# Changing a minibinder against an archaeal Gins51 protein

The target is an archaeal Gins51 C-terminal domain-containing protein.

Target sequence: MPTIYDEAFEAWRRELRWRELQPLDPDFFKRIAAHVRQLREAQRNLDAKSLKASILEEETRRLQPLLRHLVSTRLEKIIRASRLNQPVSVSVAEKWVLDQLSGVSRYVERLEHDLVQGVEPQVSPEPDGGGGVLVRFVKDVPAIMGVDLRTHGPFLKEDVADLPSENAASLIRQGLAVEIRTPIRENG

Starting binder: MEISDEEFRRFAAEFYRILEENPDLRAEFYRKFGEENFYHGIHFFAGIARKHPGMPLEDLLREFLRLI

Computed backbone of the complex, before any changes:
Amino acid sequence: MPTIYDEAFEAWRRELRWRELQPLDPDFFKRIAAHVRQLREAQRNLDAKSLKASILEEETRRLQPLLRHLVSTRLEKIIRASRLNQPVSVSVAEKWVLDQLSGVSRYVERLEHDLVQGVEPQVSPEPDGGGGVLVRFVKDVPAIMGVDLRTHGPFLKEDVADLPSENAASLIRQGLAVEIRTPIRENG
Amino acid sequence: MEISDEEFRRFAAEFYRILEENPDLRAEFYRKFGEENFYHGIHFFAGIARKHPGMPLEDLLREFLRLI
Repeated sequence: MPTIYDEAFEAWRRELRWRELQPLDPDFFKRIAAHVRQLREAQRNLDAKSLKASILEEETRRLQPLLRHLVSTRLEKIIRASRLNQPVSVSVAEKWVLDQLSGVSRYVERLEHDLVQGVEPQVSPEPDGGGGVLVRFVKDVPAIMGVDLRTHGPFLKEDVADLPSENAASLIRQGLAVEIRTPIRENG
Repeated sequence: MEISDEEFRRFAAEFYRILEENPDLRAEFYRKFGEENFYHGIHFFAGIARKHPGMPLEDLLREFLRLI
């Protein structure tokens, strides 16, 4: 059997056998896509009735449902792990899925919280709902009600807190706090 | 194209007869697919054989094993 086809078949069989998401080389889907392209190109150069053309066609025919099932099965496991806050290791092609699922999870948690508090649901979630703004207080500040409907503080001079961006901006404008930036590579 | 269970059983019966009669082909098939992937190999070959009904199955198997 071709080495790449063999690898795909074994990955598929292993994924069906075990409940947990199985290890997969980070570039596996890239390599499979290249292999499928090579099969299609090779088929165009062969007599369609030849045995060799039949072999390539059969490999392509079997890869299609196998890859569809493999991708679908892995997606279900990724979704389950994300819902349960279980860490998983995914291929490069699947990393975007994890990022999107994290955002969905944060929105659902906020929705549940808002409903219990009688707050009308937001229809346009913030693009990066995970981060507040880190500030250092330069004066004592009494407890405040945040835009997140949570009480923050009271704070003493030199306290550090992670606040919703709107609340932090207000405190900075009033001269009560200064923003602390972490030196991570970035865009302003 | 789907192969019925009955069609596959008839194919498999002839396939196993050929392997029993030809130890060299049995050894080569196991070398190419291994014991773990043996049934997968049979189904792969069955899919090809359906497209070449005019060639005797033993001759087709020999050529198939040479090409893979």

Nothing here is measured: every structure and every effect on binding is a model's prediction.

## Round 1: Arg10Ala

Problem: Binder Arg10, in helix 1, has no steady contact with the target. In which direction does Arg10Ala push binding?

Solution: Nowhere; predicted binding stays about level. Alanine also finds no partner, which probably explains why. The starting design remains the incumbent.

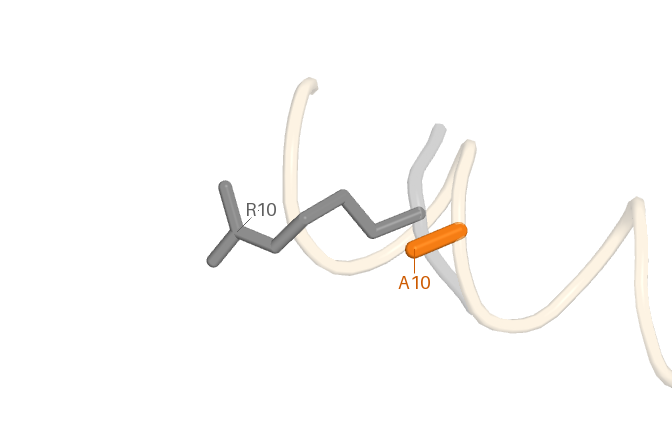
Arg10Ala, with the old side chain gray and the new orange; target residues, blue in other close-ups, are too distant to draw. Dashes in these pictures mark polar contacts in a single prediction; the text goes by what most predictions agree on, which may be fewer bonds.

## Round 2: Phe44Gln

Problem: Binder Phe44, in helix 3, rests against target Met1, Tyr5, Glu58, Glu59 and Arg62. True or false: Phe44Gln alters binding very little.

Solution: False; predicted binding deteriorates sharply, and the incumbent stays. The variant cannot be placed reliably on the target, suggesting that a polar amide cannot replace the ring as an anchor.

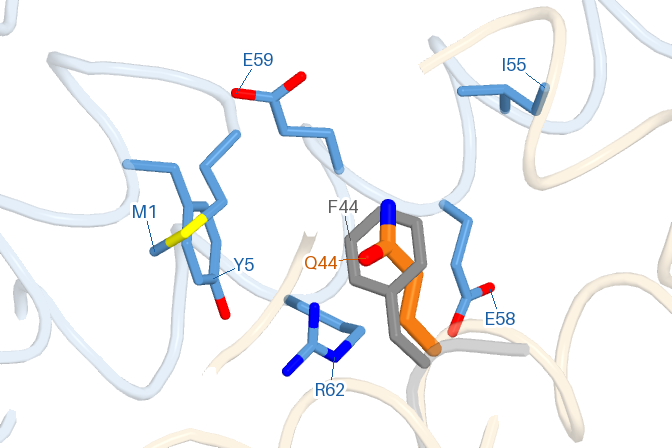
Phe44Gln with target Met1, Tyr5, Ile55, Glu58, Glu59 and Arg62.

## Round 3: Gly47Val

Problem: Binder Gly47, in helix 3, only grazes target Glu58. Does Gly47Val leave binding better or worse?

Solution: Better, by prediction, and the variant becomes the incumbent. Valine sits against Glu58, probably filling space that glycine leaves empty. Binder His43 gains a hydrogen bond to target Arg62, and binder Phe44 trades target Tyr5 for Ile55.

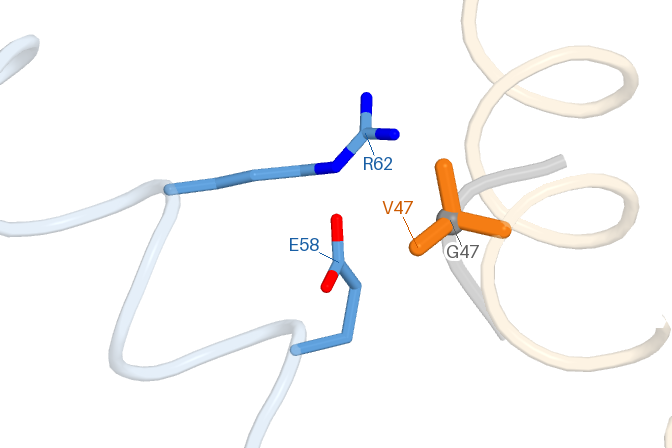
Gly47Val with target Glu58 and Arg62.

## Round 4: Gly34Ser and Asn37Met

Problem: In a binder loop, Gly34 has no steady partner and Asn37 hydrogen-bonds to target Arg13. Rank Gly34Ser plus Asn37Met against the incumbent: which binds more strongly?

Solution: The variant is predicted to be stronger and is carried forward. Ser34 brushes target Glu10, while Met37 lies against target Asp6 and Phe9. The added packing may help, but neither change can be credited alone.

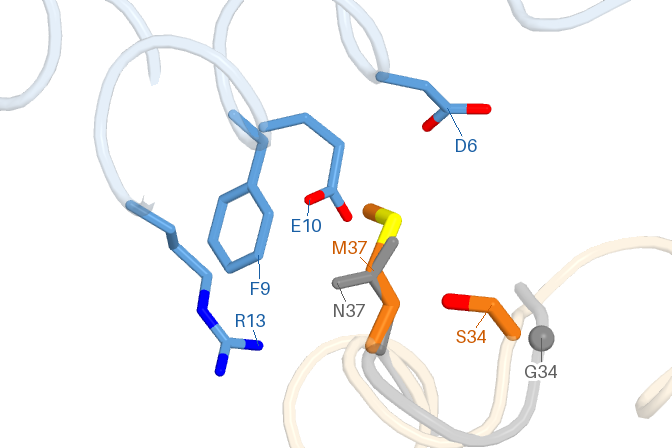
Asn37Met and Gly34Ser with target Asp6, Phe9, Glu10 and Arg13.

## Round 5: Phe44Met

Problem: Binder Phe44 now touches target Ile55, Glu58, Glu59 and Arg62. What happens to binding with Phe44Met?

Solution: Predicted binding weakens, so phenylalanine stays. Methionine reaches the same residues, so the contacts do not explain the loss. A rigid, flat ring may fit better than a flexible chain.

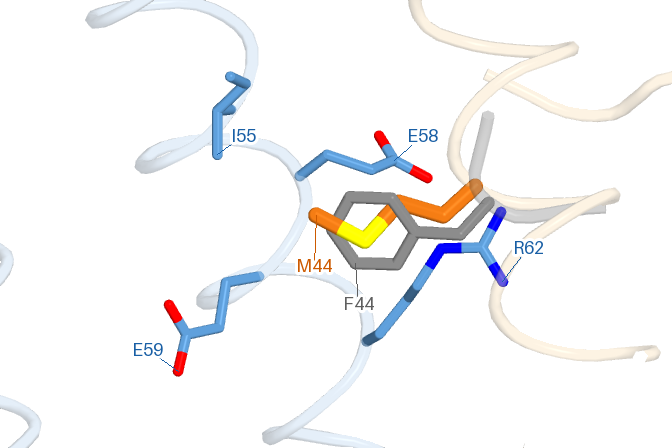
Phe44Met with target Ile55, Glu58, Glu59 and Arg62.

## Round 6: Leu67Val

Problem: Binder Leu67, in helix 4, touches target Leu51, Lys52 and Ile55, with a backbone hydrogen bond to Lys52. What verdict would you give Leu67Val?

Solution: Unfavourable; computed binding goes down, and leucine stays. Valine still meets Lys52 and Ile55 but loses Leu51 and the hydrogen bond. It is probably too short to span this patch.

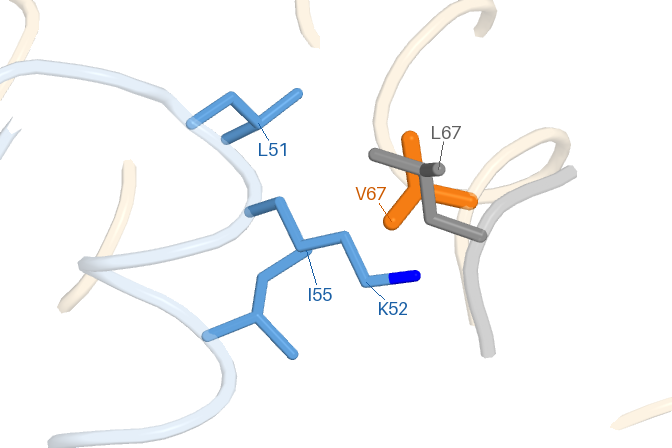
Leu67Val with target Leu51, Lys52 and Ile55.

## Round 7: Met37Asn, His40Asn and Phe44Trp

Problem: Binder Met37 touches target Asp6 and Phe9. In binder helix 3, His40 hydrogen-bonds to target Tyr5 and touches Tyr5, Phe9 and Arg62, while Phe44 meets target Ile55, Glu58, Glu59 and Arg62. In which direction do Met37Asn, His40Asn and Phe44Trp push binding?

Solution: Upward in the prediction, giving a new incumbent. Asn37 hydrogen-bonds to Asp6, Asn40 touches only Tyr5, and Trp44 adds Tyr5 to the old ring's partners. Binder Lys32 and target Thr3 also form a backbone-to-backbone hydrogen bond. The broader ring may contribute, though its effect is not isolated.

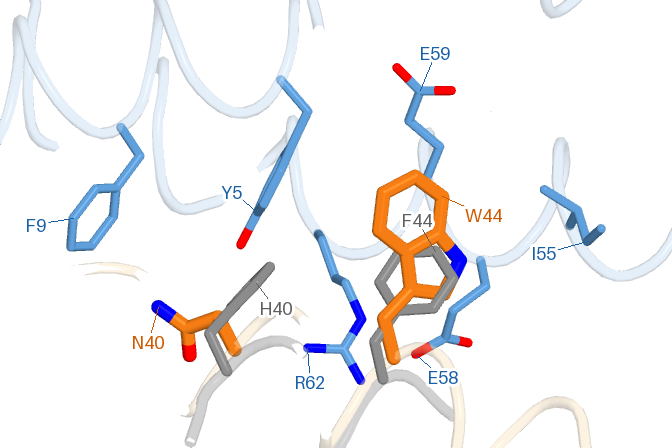
Phe44Trp and His40Asn with target Tyr5, Phe9, Ile55, Glu58, Glu59 and Arg62.

## Round 8: Ala12Ser

Problem: Binder Ala12, in helix 1, makes no lasting target contact. True or false: Ala12Ser alters binding very little.

Solution: True, as modelled, and the incumbent stands. Serine also stays off the target, so its hydroxyl presumably adds nothing there.

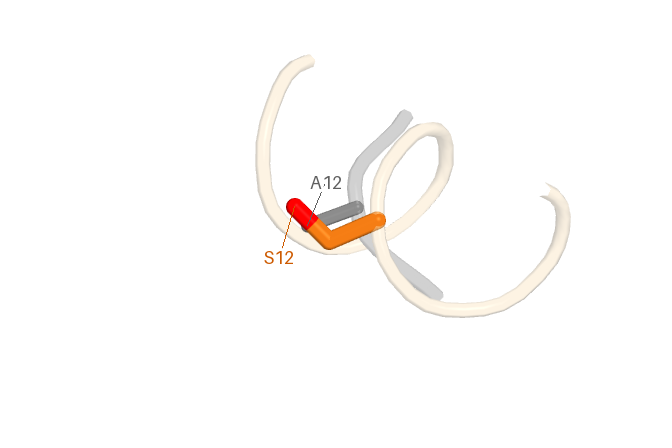
Ala12Ser, with no target residue near enough to draw.

## Round 9: Met1Ser, Glu36Gly and Trp44Met

Problem: The binder's terminal Met1 has no steady partner. Its loop residue Glu36 touches target Arg13 near like-charged Glu10, and its Trp44 meets target Tyr5, Ile55, Glu58, Glu59 and Arg62. Do Met1Ser, Glu36Gly and Trp44Met leave binding better or worse?

Solution: Worse, by prediction, so none is kept. Ser1 stays unengaged, Gly36 only skims the target, and Met44 loses Ile55 and Glu59. Round 5 makes the missing ring a plausible cause, though the other changes may contribute.

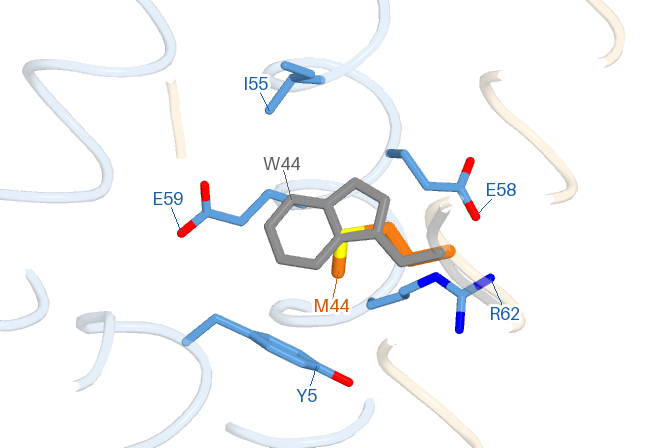
Trp44Met with target Tyr5, Ile55, Glu58, Glu59 and Arg62.

## Round 10: Arg31Phe, Val47Arg and Phe64Met

Problem: Binder Arg31 (helix 2), Val47 (helix 3) and Phe64 (helix 4) touch target Met1, Glu58 and Ile55, respectively. Which binds more strongly, the incumbent or a variant with Arg31Phe, Val47Arg and Phe64Met?

Solution: The incumbent, by a wide predicted margin, so it stays. Phe31 grazes target Pro2, and Met64 retains Ile55. Arg47 forms a salt bridge with Glu58 but approaches target Arg61 and Arg62. Repulsion may outweigh the bridge, although no change is tested alone.

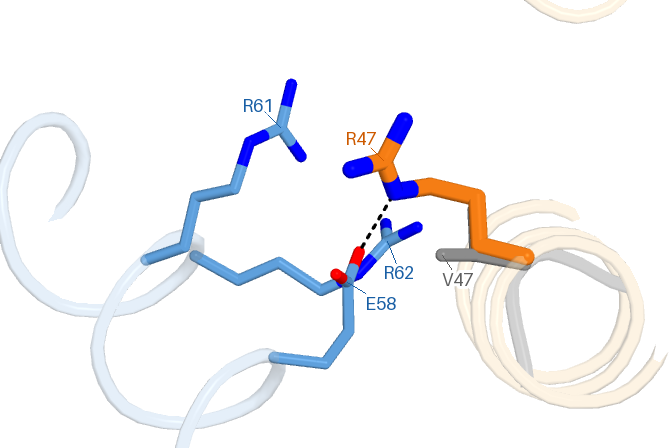
Val47Arg with target Glu58, Arg61 and Arg62.

## Round 11: Phe33Val, Ser34Thr and Glu36Leu

Problem: In the binder loop, Phe33 touches target Tyr5, Ser34 hydrogen-bonds to target Asp6 and Glu10, and Glu36 leans on target Arg13. What happens with Phe33Val, Ser34Thr and Glu36Leu?

Solution: Predicted binding gets much weaker, and the changes are dropped. Leu36 touches Asp6, but Val33 and Thr34 disengage. Binder Lys32 and Asn37 lose their hydrogen bonds to target Thr3 and Asp6, suggesting that the combination unseats the loop.

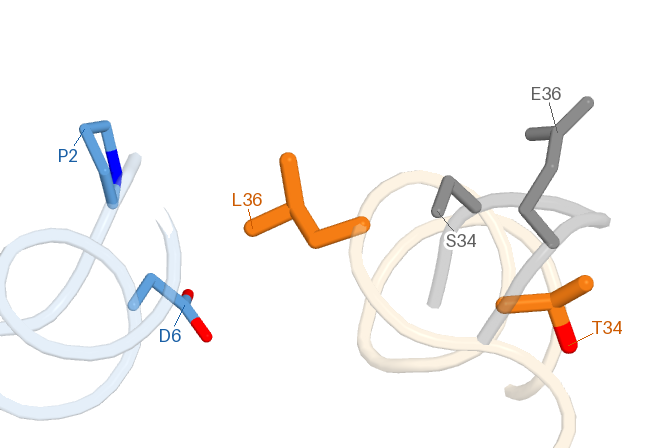
Glu36Leu and Ser34Thr with target Pro2 and Asp6, the old binder overlaid on the new pose.

## Round 12: Asn37Ser

Problem: Binder Asn37, in the same loop, hydrogen-bonds to target Asp6 and touches Phe9. What is your verdict on Asn37Ser?

Solution: Unfavourable; modelled binding falls, and asparagine stays. Serine keeps both contacts, so the cause may be indirect: binder Lys32 loses its backbone bond to target Thr3, and binder Glu36 leaves target Arg13.

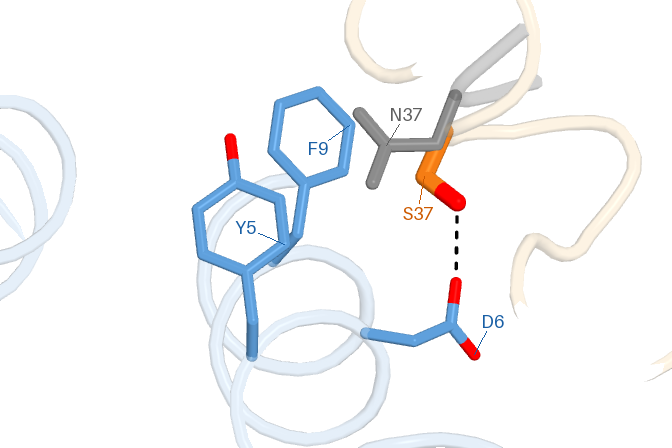
Asn37Ser with target Tyr5, Asp6 and Phe9.

## Round 13: Asn40Tyr, Trp44Arg and Val47Tyr

Problem: Along binder helix 3, Asn40 touches target Tyr5, Trp44 bridges Tyr5 and the target helix bearing Ile55 and Arg62, and Val47 meets target Glu58. In which direction do Asn40Tyr, Trp44Arg and Val47Tyr push binding?

Solution: Steeply downward in the prediction; the incumbent holds. Tyr40 adds target Phe9 and Arg62, and Tyr47 adds target Arg61, but Arg44 keeps only Arg62. Replacing the aromatic anchor with a charge probably hurts, and the bulky tyrosines may too.

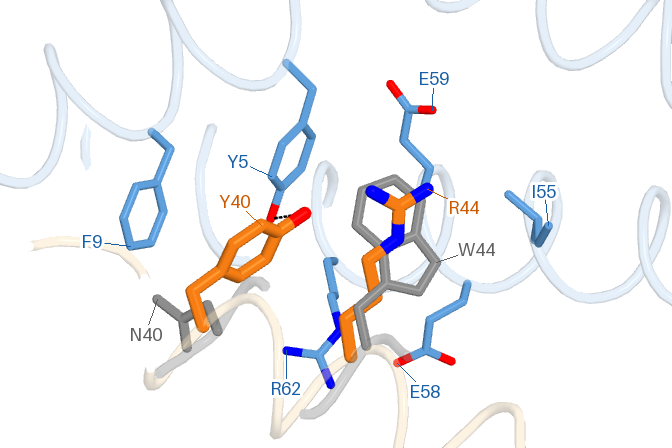
Trp44Arg and Asn40Tyr with target Tyr5, Phe9, Ile55, Glu58, Glu59 and Arg62.

## Round 14: Glu20Arg and Ile48Val

Problem: Binder Glu20, in helix 1, has no steady partner, while Ile48, in helix 3, touches target Ser54 and Ile55. True or false: Glu20Arg plus Ile48Val alters binding very little.

Solution: True, according to the prediction, and neither is kept. Arg20 remains off the interface, and Val48 holds both partners, so a smaller branched side chain seems sufficient.

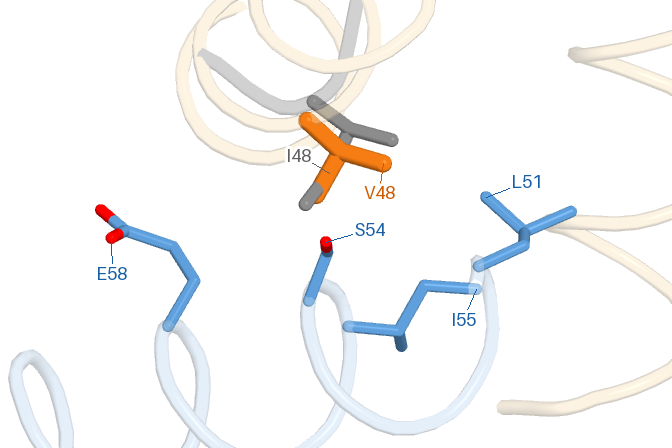
Ile48Val with target Leu51, Ser54, Ile55 and Glu58.

## Round 15: Leu60Val

Problem: Binder Leu60, in helix 4, rests on target Leu51. Does Leu60Val leave binding better or worse?

Solution: Worse, as computed, so leucine stays. Valine hardly reaches Leu51, and binder Trp44 loses target Ile55. As in round 6, shortening a leucine probably loosens the hydrophobic packing.

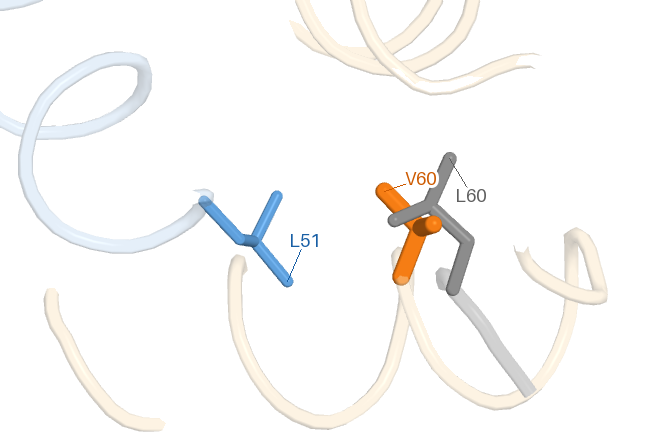
Leu60Val with target Leu51.

## What this target wants

The best design comes from round 7 and carries Gly34Ser, His40Asn, Phe44Trp and Gly47Val, with position 37 back at asparagine. It is predicted to bind far better than the start, through a confidently modelled interface.

Final binder: MEISDEEFRRFAAEFYRILEENPDLRAEFYRKFSEENFYNGIHWFAVIARKHPGMPLEDLLREFLRLI

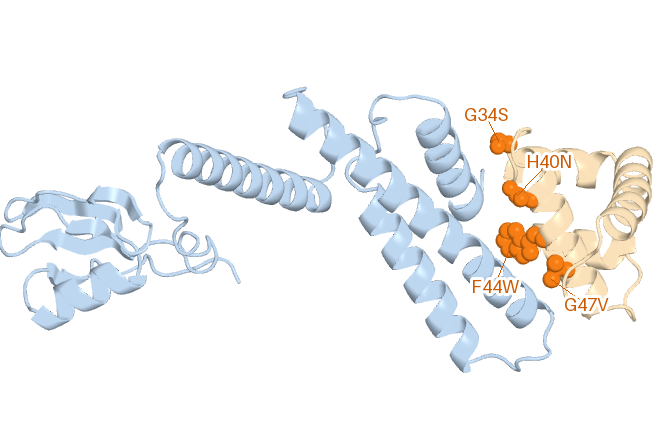
The final complex, with the target pale blue, the binder pale orange and side chains that differ from the start as orange spheres.

The predictions favour a large aromatic at binder position 44, between target Tyr5 and the helix bearing Ile55, Glu58, Glu59 and Arg62. Nearby, they favour compact hydrophobic side chains: valine at 47, and isoleucine or apparently valine at 48. Leucines at binder positions 60 and 67 cover the patch around target Leu51.

In the binder loop, the favoured combination places Phe33 against target Tyr5, with Ser34 and Asn37 hydrogen-bonding to target Asp6, and Ser34 also to target Glu10.

The predictions disfavour nonaromatic residues at 44, valine at 60 or 67, and serine at 37. Arginine or tyrosine at 47 and extensive loop changes also look risky, though that evidence comes only from combinations. The changes tried in helix 1 make little predicted difference.